**Computed substitutions in a minibinder against a bacterial PIN domain-containing protein**

The target was a PIN domain-containing protein from bacteria. The site addressed here poses a mixed chemical problem. Acidic side chains (Asp25, Asp30, Glu57, Glu62 and Glu65) lie among greasy ones (Trp13, Leu28, Leu58 and Leu35), with a polar helical stretch from Thr66 to Asn71 alongside. A binder must therefore answer negative charge, cover hydrophobic surface and satisfy exposed backbone polar groups at once. The starting design was a 63-residue minibinder that met the site with its first helix, its second helix and two strands. Structures and changes in binding alike were computed by a model that judged predicted interfaces; nothing was measured, and whether any design binds in reality is unknown.

Target sequence: MKLLLDTHTFLWWTGASERLSERVDSLLADPSNELILSVARVWEMQIKLQLGKLNLELPLRELIETQQQTNNMQLLPIQVTHVWALENLPIAHKDPFDRILIAQATVEQHPLLSIDAIFDAYPVNRVW

Starting design: QLPIFKVKSNNLEEIKKVVEKARAEYRRLIKEGKVGSKRDKKSFLLKRINTKTGKIISLRVRL

A model of the two together, with the target as the first chain:
């Protein structure tokens, strides 16, 4: 399966895998599954690091490059088709990074590995 | 006890070499029945050392 990772799922997989559900931990550890991280989440993490709202023990670039090399994690770029899909989302006060992730999950038809039940309000397959 | 693999380099080719060595050793131990947990049969912890701070971080790597 092609598994789209939420920010916490990615961070916990990299350094706190005991915080993952048993189901998500098993899915991430299975080499038959593709691990996919949205560039929008990378962008969000970079903003949070610059603002002091996220602290990492290893530079973000090194975390991502290690996961690409060791676990074959793929980055999902933002494509214009993802942007057009925002038109089908209810207008709400939601974080724009969450909205583009929902659009990407919908367009790409990937399960979203996320603890955040707010995603259940949208036509995405949230797994936890 | 399971072996611990560490890397103090940010060079991706050196990291890749340590990972392949760790995979070979863990796969051998699994075949020998020396790995009990389901998690350790599918993945292992790679110790990365931040070259600027000296802090050690564990990263989960799939076999």
């Amino acid at each position: 399966m092609k598994l789209l990772l939420d920010t916490h799922t990615f961070l916990w997989w990299t350094g706190a895998s005991e915080r993952l559900s048993e189901r998500v931990d098993s899915l991430l550890a299975d080499p038959s599954n593709e691990l996919i991280l949205s560039v929008a989440r990378v962008w969000e993490m970079q903003i949070k690091l610059q603002l002091g709202k996220l602290n990492l023990e290893l530079p973000l670039r090194e975390l991502i490059e290690t996961q690409q090399q060791t676990n074959n994690m793929q980055l999902l770029p933002i494509q214009v088709t993802h942007v057009w899909a925002l038109e089908n989302l209810p207008i709400a006060h939601k974080d724009p990074f969450d909205r583009i992730l929902i659009a990407q999950a919908t367009v790409e038809q990937h399960p979203l590995l996320s603890i955040d039940a707010i995603f259940d309000a949208y036509p995405v397959n949230r797994v936890w | 006890q399971l072996p611990i693999f560490k890397v103090k380099s940010n060079n991706l080719e050196e990291i890749k070499k340590v990972v392949e060595k760790a995979r070979a050793e863990y796969r051998r131990l699994i075949k020998e029945g020396k790995v009990g947990s389901k998690r350790d049969k599918k993945s292992f912890l790679l110790k990365r050392i931040n070259t600027k701070t000296g802090k050690i971080i564990s990263l989960r790597v799939r076999l």

Each candidate was compared with the incumbent, the best design up to that point.

1. The first candidate carried Ile15 to Tyr. Next to the incumbent, it was predicted to bind the target equally well, and the incumbent was kept. Ile15, on the binder's first helix, had only grazed target Thr70. Tyr15 packed against target Thr66 and hydrogen-bonded to Thr70, but binder Arg48 lost its packing on target Leu58 and binder Asn50 its hydrogen bond to the backbone of target Glu57. The local gain was probably offset by these losses.

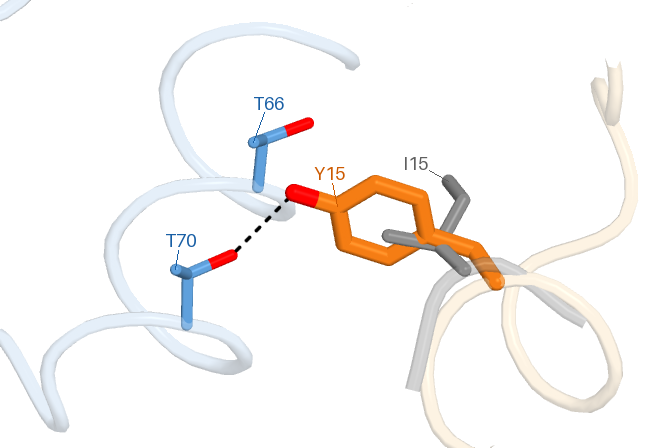
Ile15 (gray) to Tyr (orange) on the binder, with target Thr66 and Thr70 in blue. In every panel, a dashed line is a polar contact in that particular model; the discussion ignores those that don't recur across predictions.

2. The next candidate carried Arg62 to Met, on the binder's third strand. According to the prediction, it bound the target far worse than the incumbent and was set aside. Arg62 had packed against target Trp13, Ala29, Pro31, Leu35 and Asn71, while its side chain hydrogen-bonded to the backbone of target Asp30, Asn33 and Asn71. Met62 could not be placed reliably. Methionine can cover greasy surface but has no charge and cannot replace those side-chain hydrogen bonds, a likely reason for the loss.

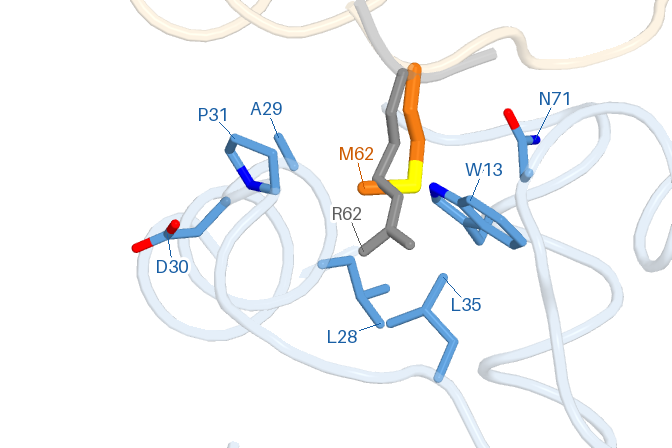
Binder Arg62 to Met beside target Trp13, Leu28, Ala29, Asp30, Pro31, Leu35 and Asn71.

3. The same position was then changed from Arg62 to Gln. With this substitution in place, the binder was predicted to hold the target more loosely, and the incumbent stayed. The contacts at stake were those just described, and Gln62 again had no dependable modelled position. Glutamine is polar but shorter than arginine and uncharged, so polarity alone was apparently not enough here.

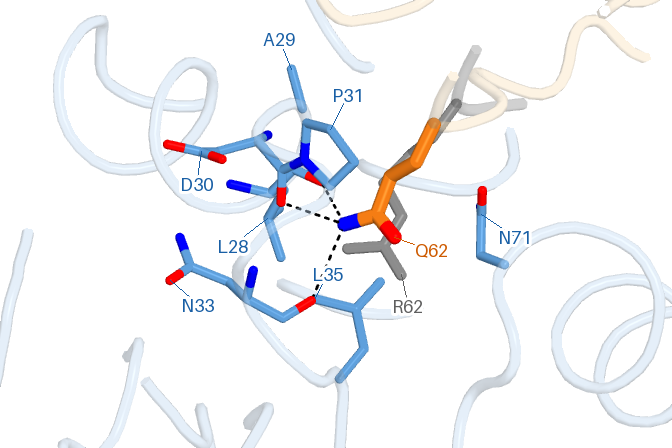
Binder Arg62 to Gln beside target Leu28, Ala29, Asp30, Pro31, Asn33, Leu35 and Asn71.

4. Three substitutions were combined: Val7 to Ala, Leu12 to Pro and Val61 to Ile. Taken together, they appeared binding-neutral in the prediction, and none was carried forward. Position 7 had no steady target contact before or after. On the first helix, Leu12 had packed on target Glu65 and Gln69, whereas Pro12 only brushed Gln69. Ile61 kept Val61's packing on target Thr70, as expected of a similar greasy side chain. Binder Asn10 gained packing on target Glu62, and the backbone of binder Arg60 a hydrogen bond to target Gln67. The separate effects cannot be told apart.

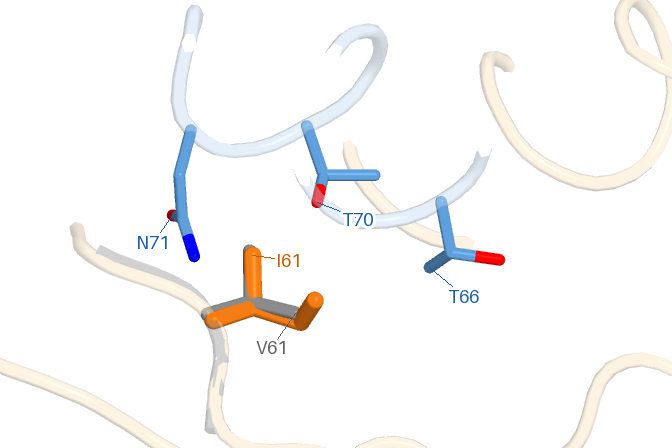
Binder Val61 to Ile, one of the three substitutions, near target Thr66, Thr70 and Asn71.

5. This candidate carried Val61 to Tyr alone. Next to the incumbent, it was predicted to bind equally well, so Val61 remained. The larger aromatic ring packed on target Thr66 as well as Thr70. Elsewhere, binder Arg60 gained packing on target Ser17 and a salt bridge with target Asp25, but binder Arg39 lost its own salt bridge with Asp25 and Leu12 its packing on Glu65 and Gln69. One charge pairing seems to have replaced another.

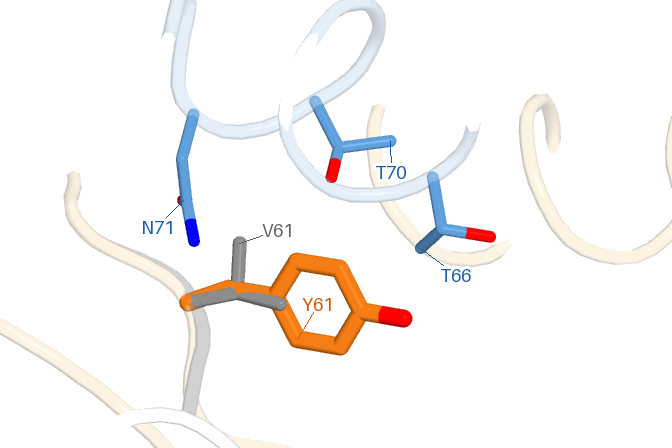
Binder Val61 to Tyr near target Thr66, Thr70 and Asn71.

6. Leu12 to Tyr, Ser43 to Arg and Arg62 to His were introduced together. According to the prediction, this candidate bound the target far worse than the incumbent and was not adopted. None of the three new side chains had a trustworthy placement. Leu12 had packed on target Glu65 and Gln69, Ser43 had made slight contact with target Trp13, and Arg62 had held its broad set of contacts. Histidine is smaller than arginine and may not span that set, but the combination leaves the blame undivided.

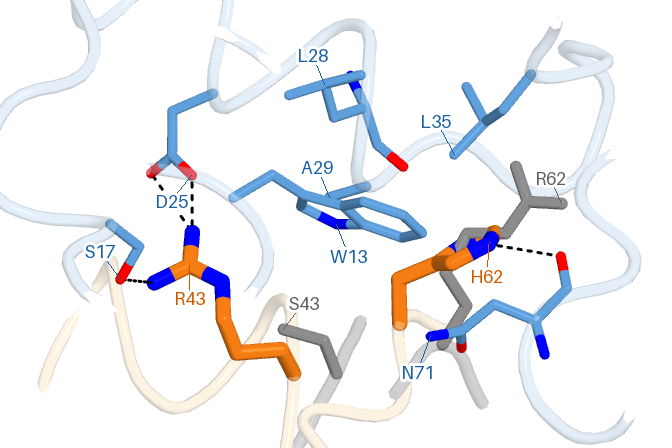
Binder Arg62 to His and Ser43 to Arg near target Trp13, Ser17, Asp25, Leu28, Ala29, Leu35 and Asn71.

7. Position 15 was revisited with Ile15 to Val. With this substitution, the binder was predicted to bind the target as before, and Ile15 was retained. Its slight touch on target Thr70 disappeared, while binder Arg39 gained a hydrogen bond to target Ser17. The smaller side chain gave up little because there was little contact to lose.

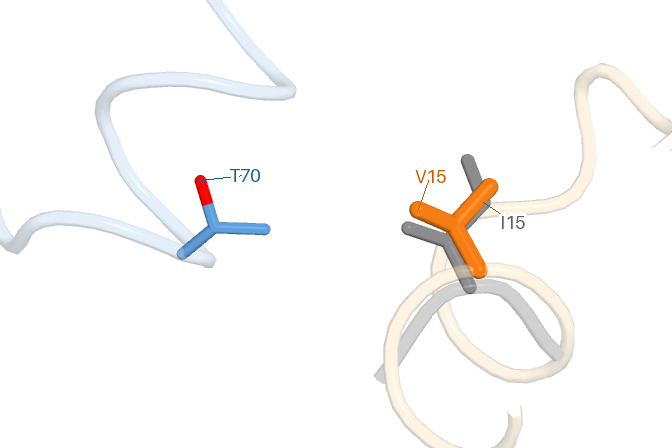
Binder Ile15 to Val near target Thr70.

8. Leu59 to Phe was tried on the third strand. Taken on its own, it appeared binding-neutral in the prediction and was not carried forward. Leu59 had packed on target Thr14 and Thr66; Phe59 kept both and added target Leu58 and Leu63, as a larger greasy ring might. Binder Lys42 also gained a salt bridge with target Asp30, and Arg39 a hydrogen bond to Ser17. Against this, Asn50 lost its hydrogen bond to the backbone of target Glu57, and Val61 its packing on Thr70.

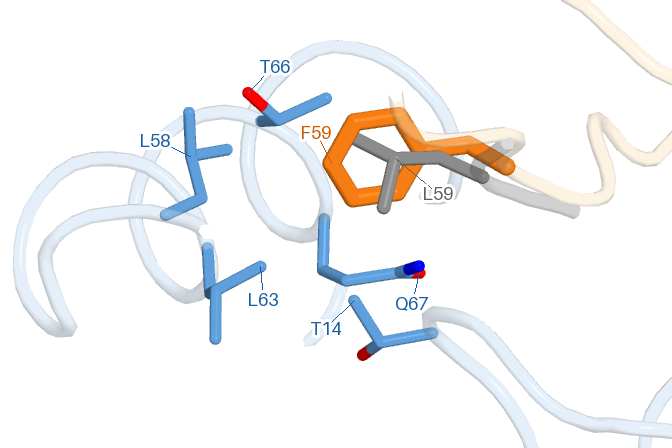
Binder Leu59 to Phe near target Thr14, Leu58, Leu63, Thr66 and Gln67.

9. Leu12 to Arg was tested alone. Next to the incumbent, it was predicted to bind the target better, and it became the new incumbent. Leu12 had packed on target Glu65 and Gln69. Arg12 kept the Gln69 packing, and its backbone formed a hydrogen bond to that residue. Nearby, binder Asn10 packed on target Glu62 and hydrogen-bonded to Glu65. The added polar contacts may account for the gain; no salt bridge from Arg12 was modelled.

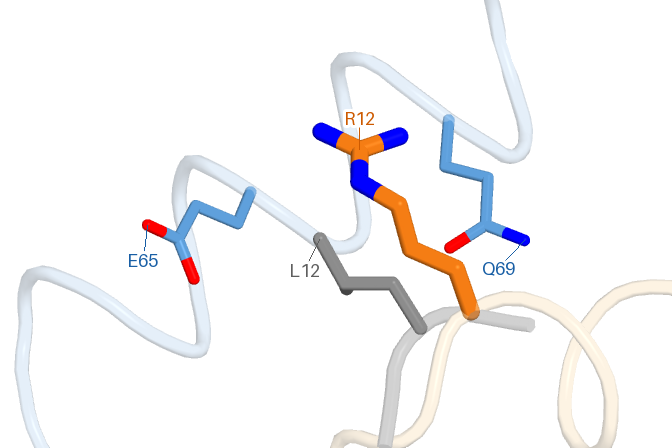
Binder Leu12 to Arg near target Glu65 and Gln69.

10. Arg12 to Leu, restoring the original residue, was paired with Arg48 to Tyr. According to the prediction, this candidate bound the target better than the incumbent, and both substitutions were kept. Leu12 packed on target Glu65 again. Arg48, on the second strand, had packed on target Leu58, formed a salt bridge with Glu62 and hydrogen-bonded to Thr66; Tyr48 only packed on Thr66. Binder Ser9 gained packing on Leu58 and a hydrogen bond to Glu62, while Asn10 lost its contacts with Glu62 and Glu65. The contacts do not clearly explain the gain. However, this design differed from the starting one only at position 48, so Tyr48 alone was favored over the original Arg48.

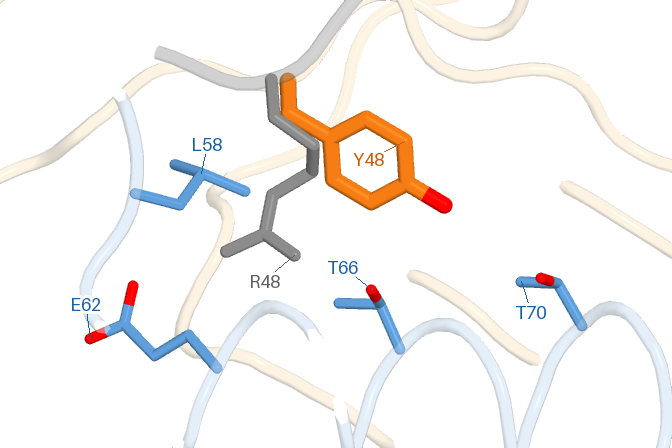
Binder Arg48 to Tyr near target Leu58, Glu62, Thr66 and Thr70.

11. Ile57 to Asn followed, on the third strand. With it in place, the binder was predicted to hold the target far more loosely, and Ile57 was kept. Ile57 had packed on target Glu57 and Leu58; Asn57 merely grazed Glu57. Ser9 lost its contacts with Leu58 and Glu62, and Tyr48 its packing on Thr66, despite a new salt bridge between binder Lys42 and target Asp30. A small polar side chain probably covers greasy Leu58 poorly.

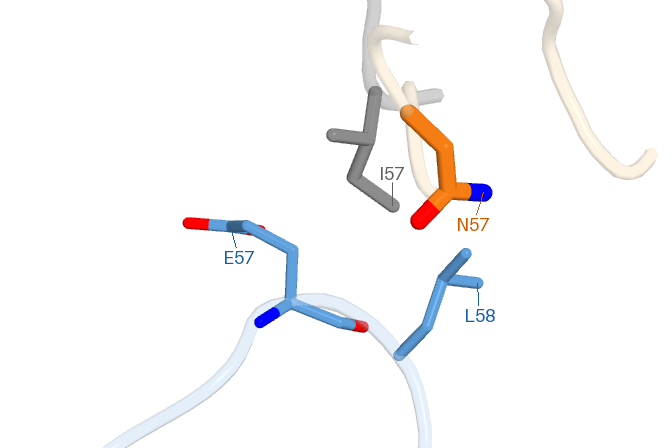
Binder Ile57 to Asn near target Glu57 and Leu58.

12. Lys16 to Gly, Arg39 to Met and Arg60 to Val were combined. Taken together, they appeared strongly to disfavor binding in the prediction, and none was adopted. Lys16 had only touched target Gln69, Arg39 had formed a salt bridge with target Asp25, and Arg60 had packed on target Trp13 and hydrogen-bonded to Ser17, with a further backbone hydrogen bond to Asn71. No replacement was placed with confidence. All three substitutions removed positive charge from a binder facing acidic residues, a plausible shared cause, though their individual shares are unknown.

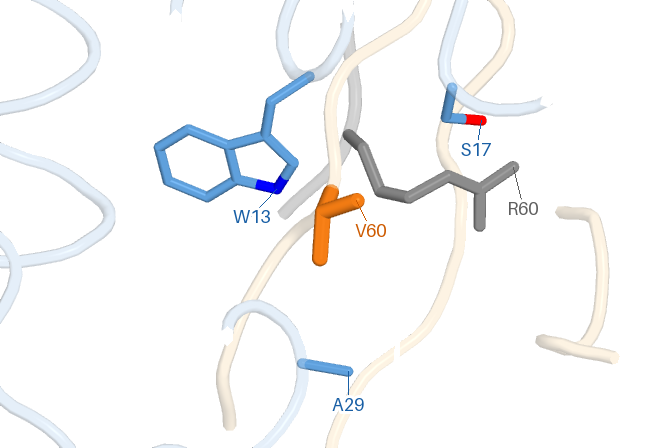
Binder Arg60 to Val, one of the three substitutions, near target Trp13, Ser17 and Ala29.

13. Lys16 to Phe, Leu59 to Phe and Arg60 to Leu formed the next combination. Next to the incumbent, it was predicted to bind the target far worse, and the incumbent stood. Leu59 had now been packing on target Thr14 and Leu63, while Lys16 and Arg60 had made the contacts given above. All three new side chains lacked a credible position. Phe59 alone had been neutral in the starting design, which makes the lost charges at 16 and 60 reasonable suspects, but the background had since changed.

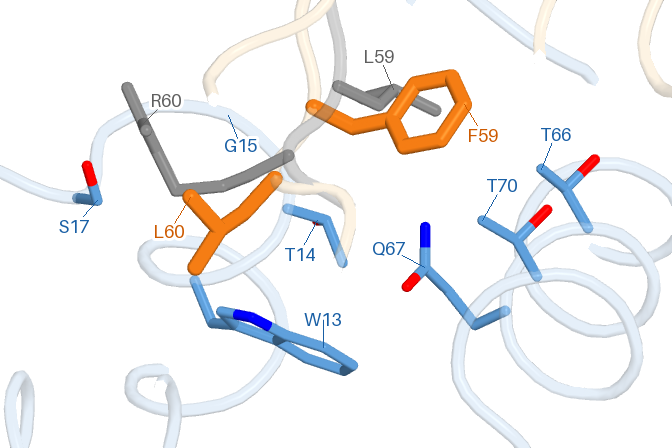
Binder Leu59 to Phe and Arg60 to Leu near target Trp13, Thr14, Gly15, Ser17, Thr66, Gln67 and Thr70.

14. Val19 to Ala was made on the first helix. According to the prediction, it bound the target better than the incumbent and was carried forward. Val19 had packed on target Thr70, which Ala19 scarcely reached, while binder Arg39 gained packing on target Ser17. The smaller side chain may have allowed a slightly different fit, but the contacts themselves do not establish why it helped.

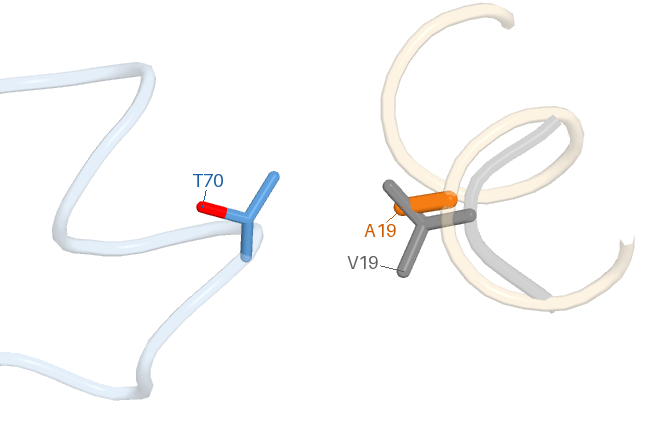
Binder Val19 to Ala near target Thr70.

15. Leu59 to Met was tried alone. With this substitution, the binder was predicted to hold the target far more loosely, and Leu59 stayed. Met59 exchanged packing on target Thr14 and Leu63 for packing on Thr66 and Thr70. Ser9 lost its contacts with Leu58 and Glu62, and binder Lys38 its salt bridge with target Glu22. Lys42 gained a salt bridge with Asp30, and Arg62 further contacts with Leu28 and Pro31. Less greasy burial and one lost charge pair may have outweighed those gains.

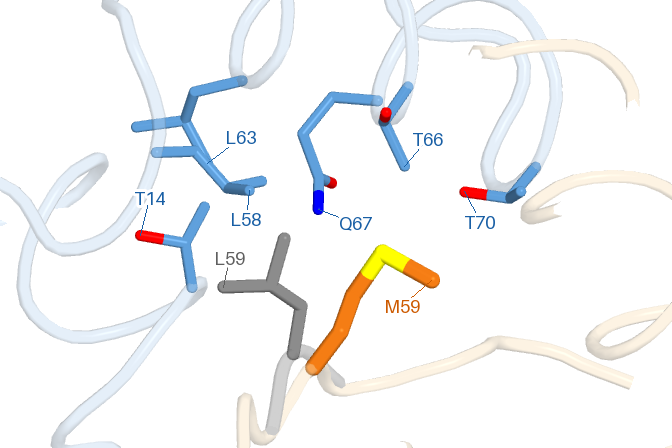
Binder Leu59 to Met near target Thr14, Leu58, Leu63, Thr66, Gln67 and Thr70.

16. Leu59 to Met returned alongside Ala22 to Gly and Glu25 to Tyr, both on the first helix. Taken together, the three appeared to favor binding in the prediction, and all were adopted. Met59 made the same exchange of contacts as before, and the Ser9 and Lys38 contacts were again lost. This time Asn10 packed on target Leu58 and hydrogen-bonded to Glu62, and Leu12 packed on Thr66. Positions 22 and 25 had no steady target contact before or after, so their influence, jointly enough to reverse the result for Met59 alone, was presumably indirect and remains unexplained.

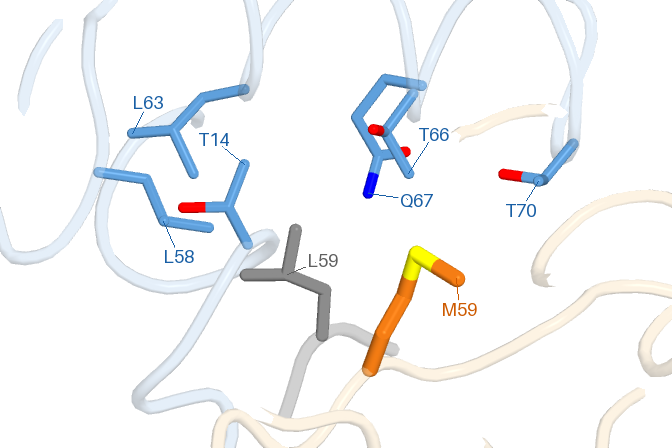
Binder Leu59 to Met, one of the three substitutions, near target Thr14, Leu58, Leu63, Thr66, Gln67 and Thr70.

17. Arg23 to His, Ile57 to Glu and Ser58 to Leu were combined. Next to the incumbent, this candidate was predicted to bind the target far worse and was rejected. Arg23 had hydrogen-bonded to the backbone of target Thr70, Ile57 had packed on target Glu57 and Leu58, and Ser58 had lightly touched Thr14 and Gly15. None of the replacements settled into a reliable position. Glu57 on the binder would place negative charge near the target's own Glu57, a likely penalty, although the three effects were not separated.

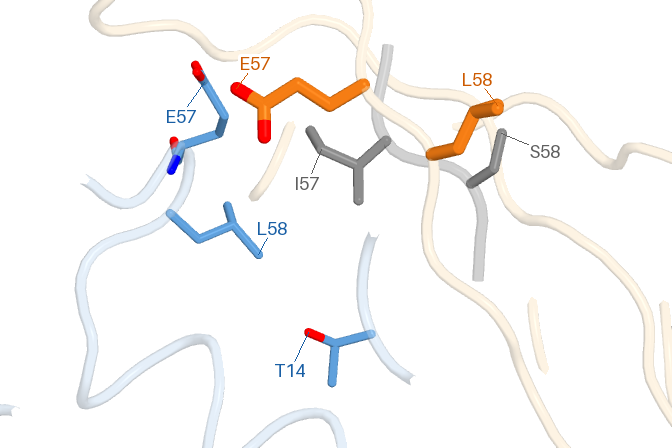
Binder Ile57 to Glu and Ser58 to Leu near target Thr14, Glu57 and Leu58.

The best design overall was therefore the candidate with Gly22, Tyr25 and Met59, which also carried Ala19 and Tyr48. It was predicted to bind far better than the starting design.

Final design: QLPIFKVKSNNLEEIKKVAEKGRAYYRRLIKEGKVGSKRDKKSFLLKYINTKTGKIISMRVRL

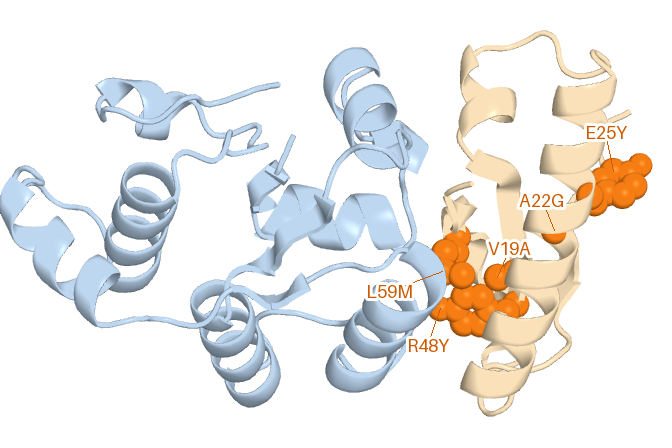
The whole final complex, with the target in pale blue, the binder in pale orange and the side chains that differ from the start as orange spheres.

**What this target wants from a binder**

The predictions favor a long, positively charged side chain at position 62, where arginine both covers target Trp13, Pro31 and Leu35 and hydrogen-bonds to exposed backbone. Met and Gln each weakened predicted binding alone, and His did so in company. Position 57 favors a greasy side chain against target Leu58: Asn failed alone, and Glu failed within a combination. Keeping Arg39 and Arg60, which face Asp25 and Trp13, is prudent, although their losses were tested only in groups.

Other positions were more forgiving. Position 15 accepted Tyr or Val without predicted change, as position 61 did Tyr. Position 12 worked with Leu or Arg. Tyr at 48 and Ala at 19 were favored, showing that fewer direct contacts need not mean weaker predicted binding. Position 59 depended on context: Met was unfavorable alone but acceptable with Gly22 and Tyr25. The main things to avoid are giving up the arginine at 62, placing polar or acidic groups against Leu58, and judging a substitution by its own contacts alone.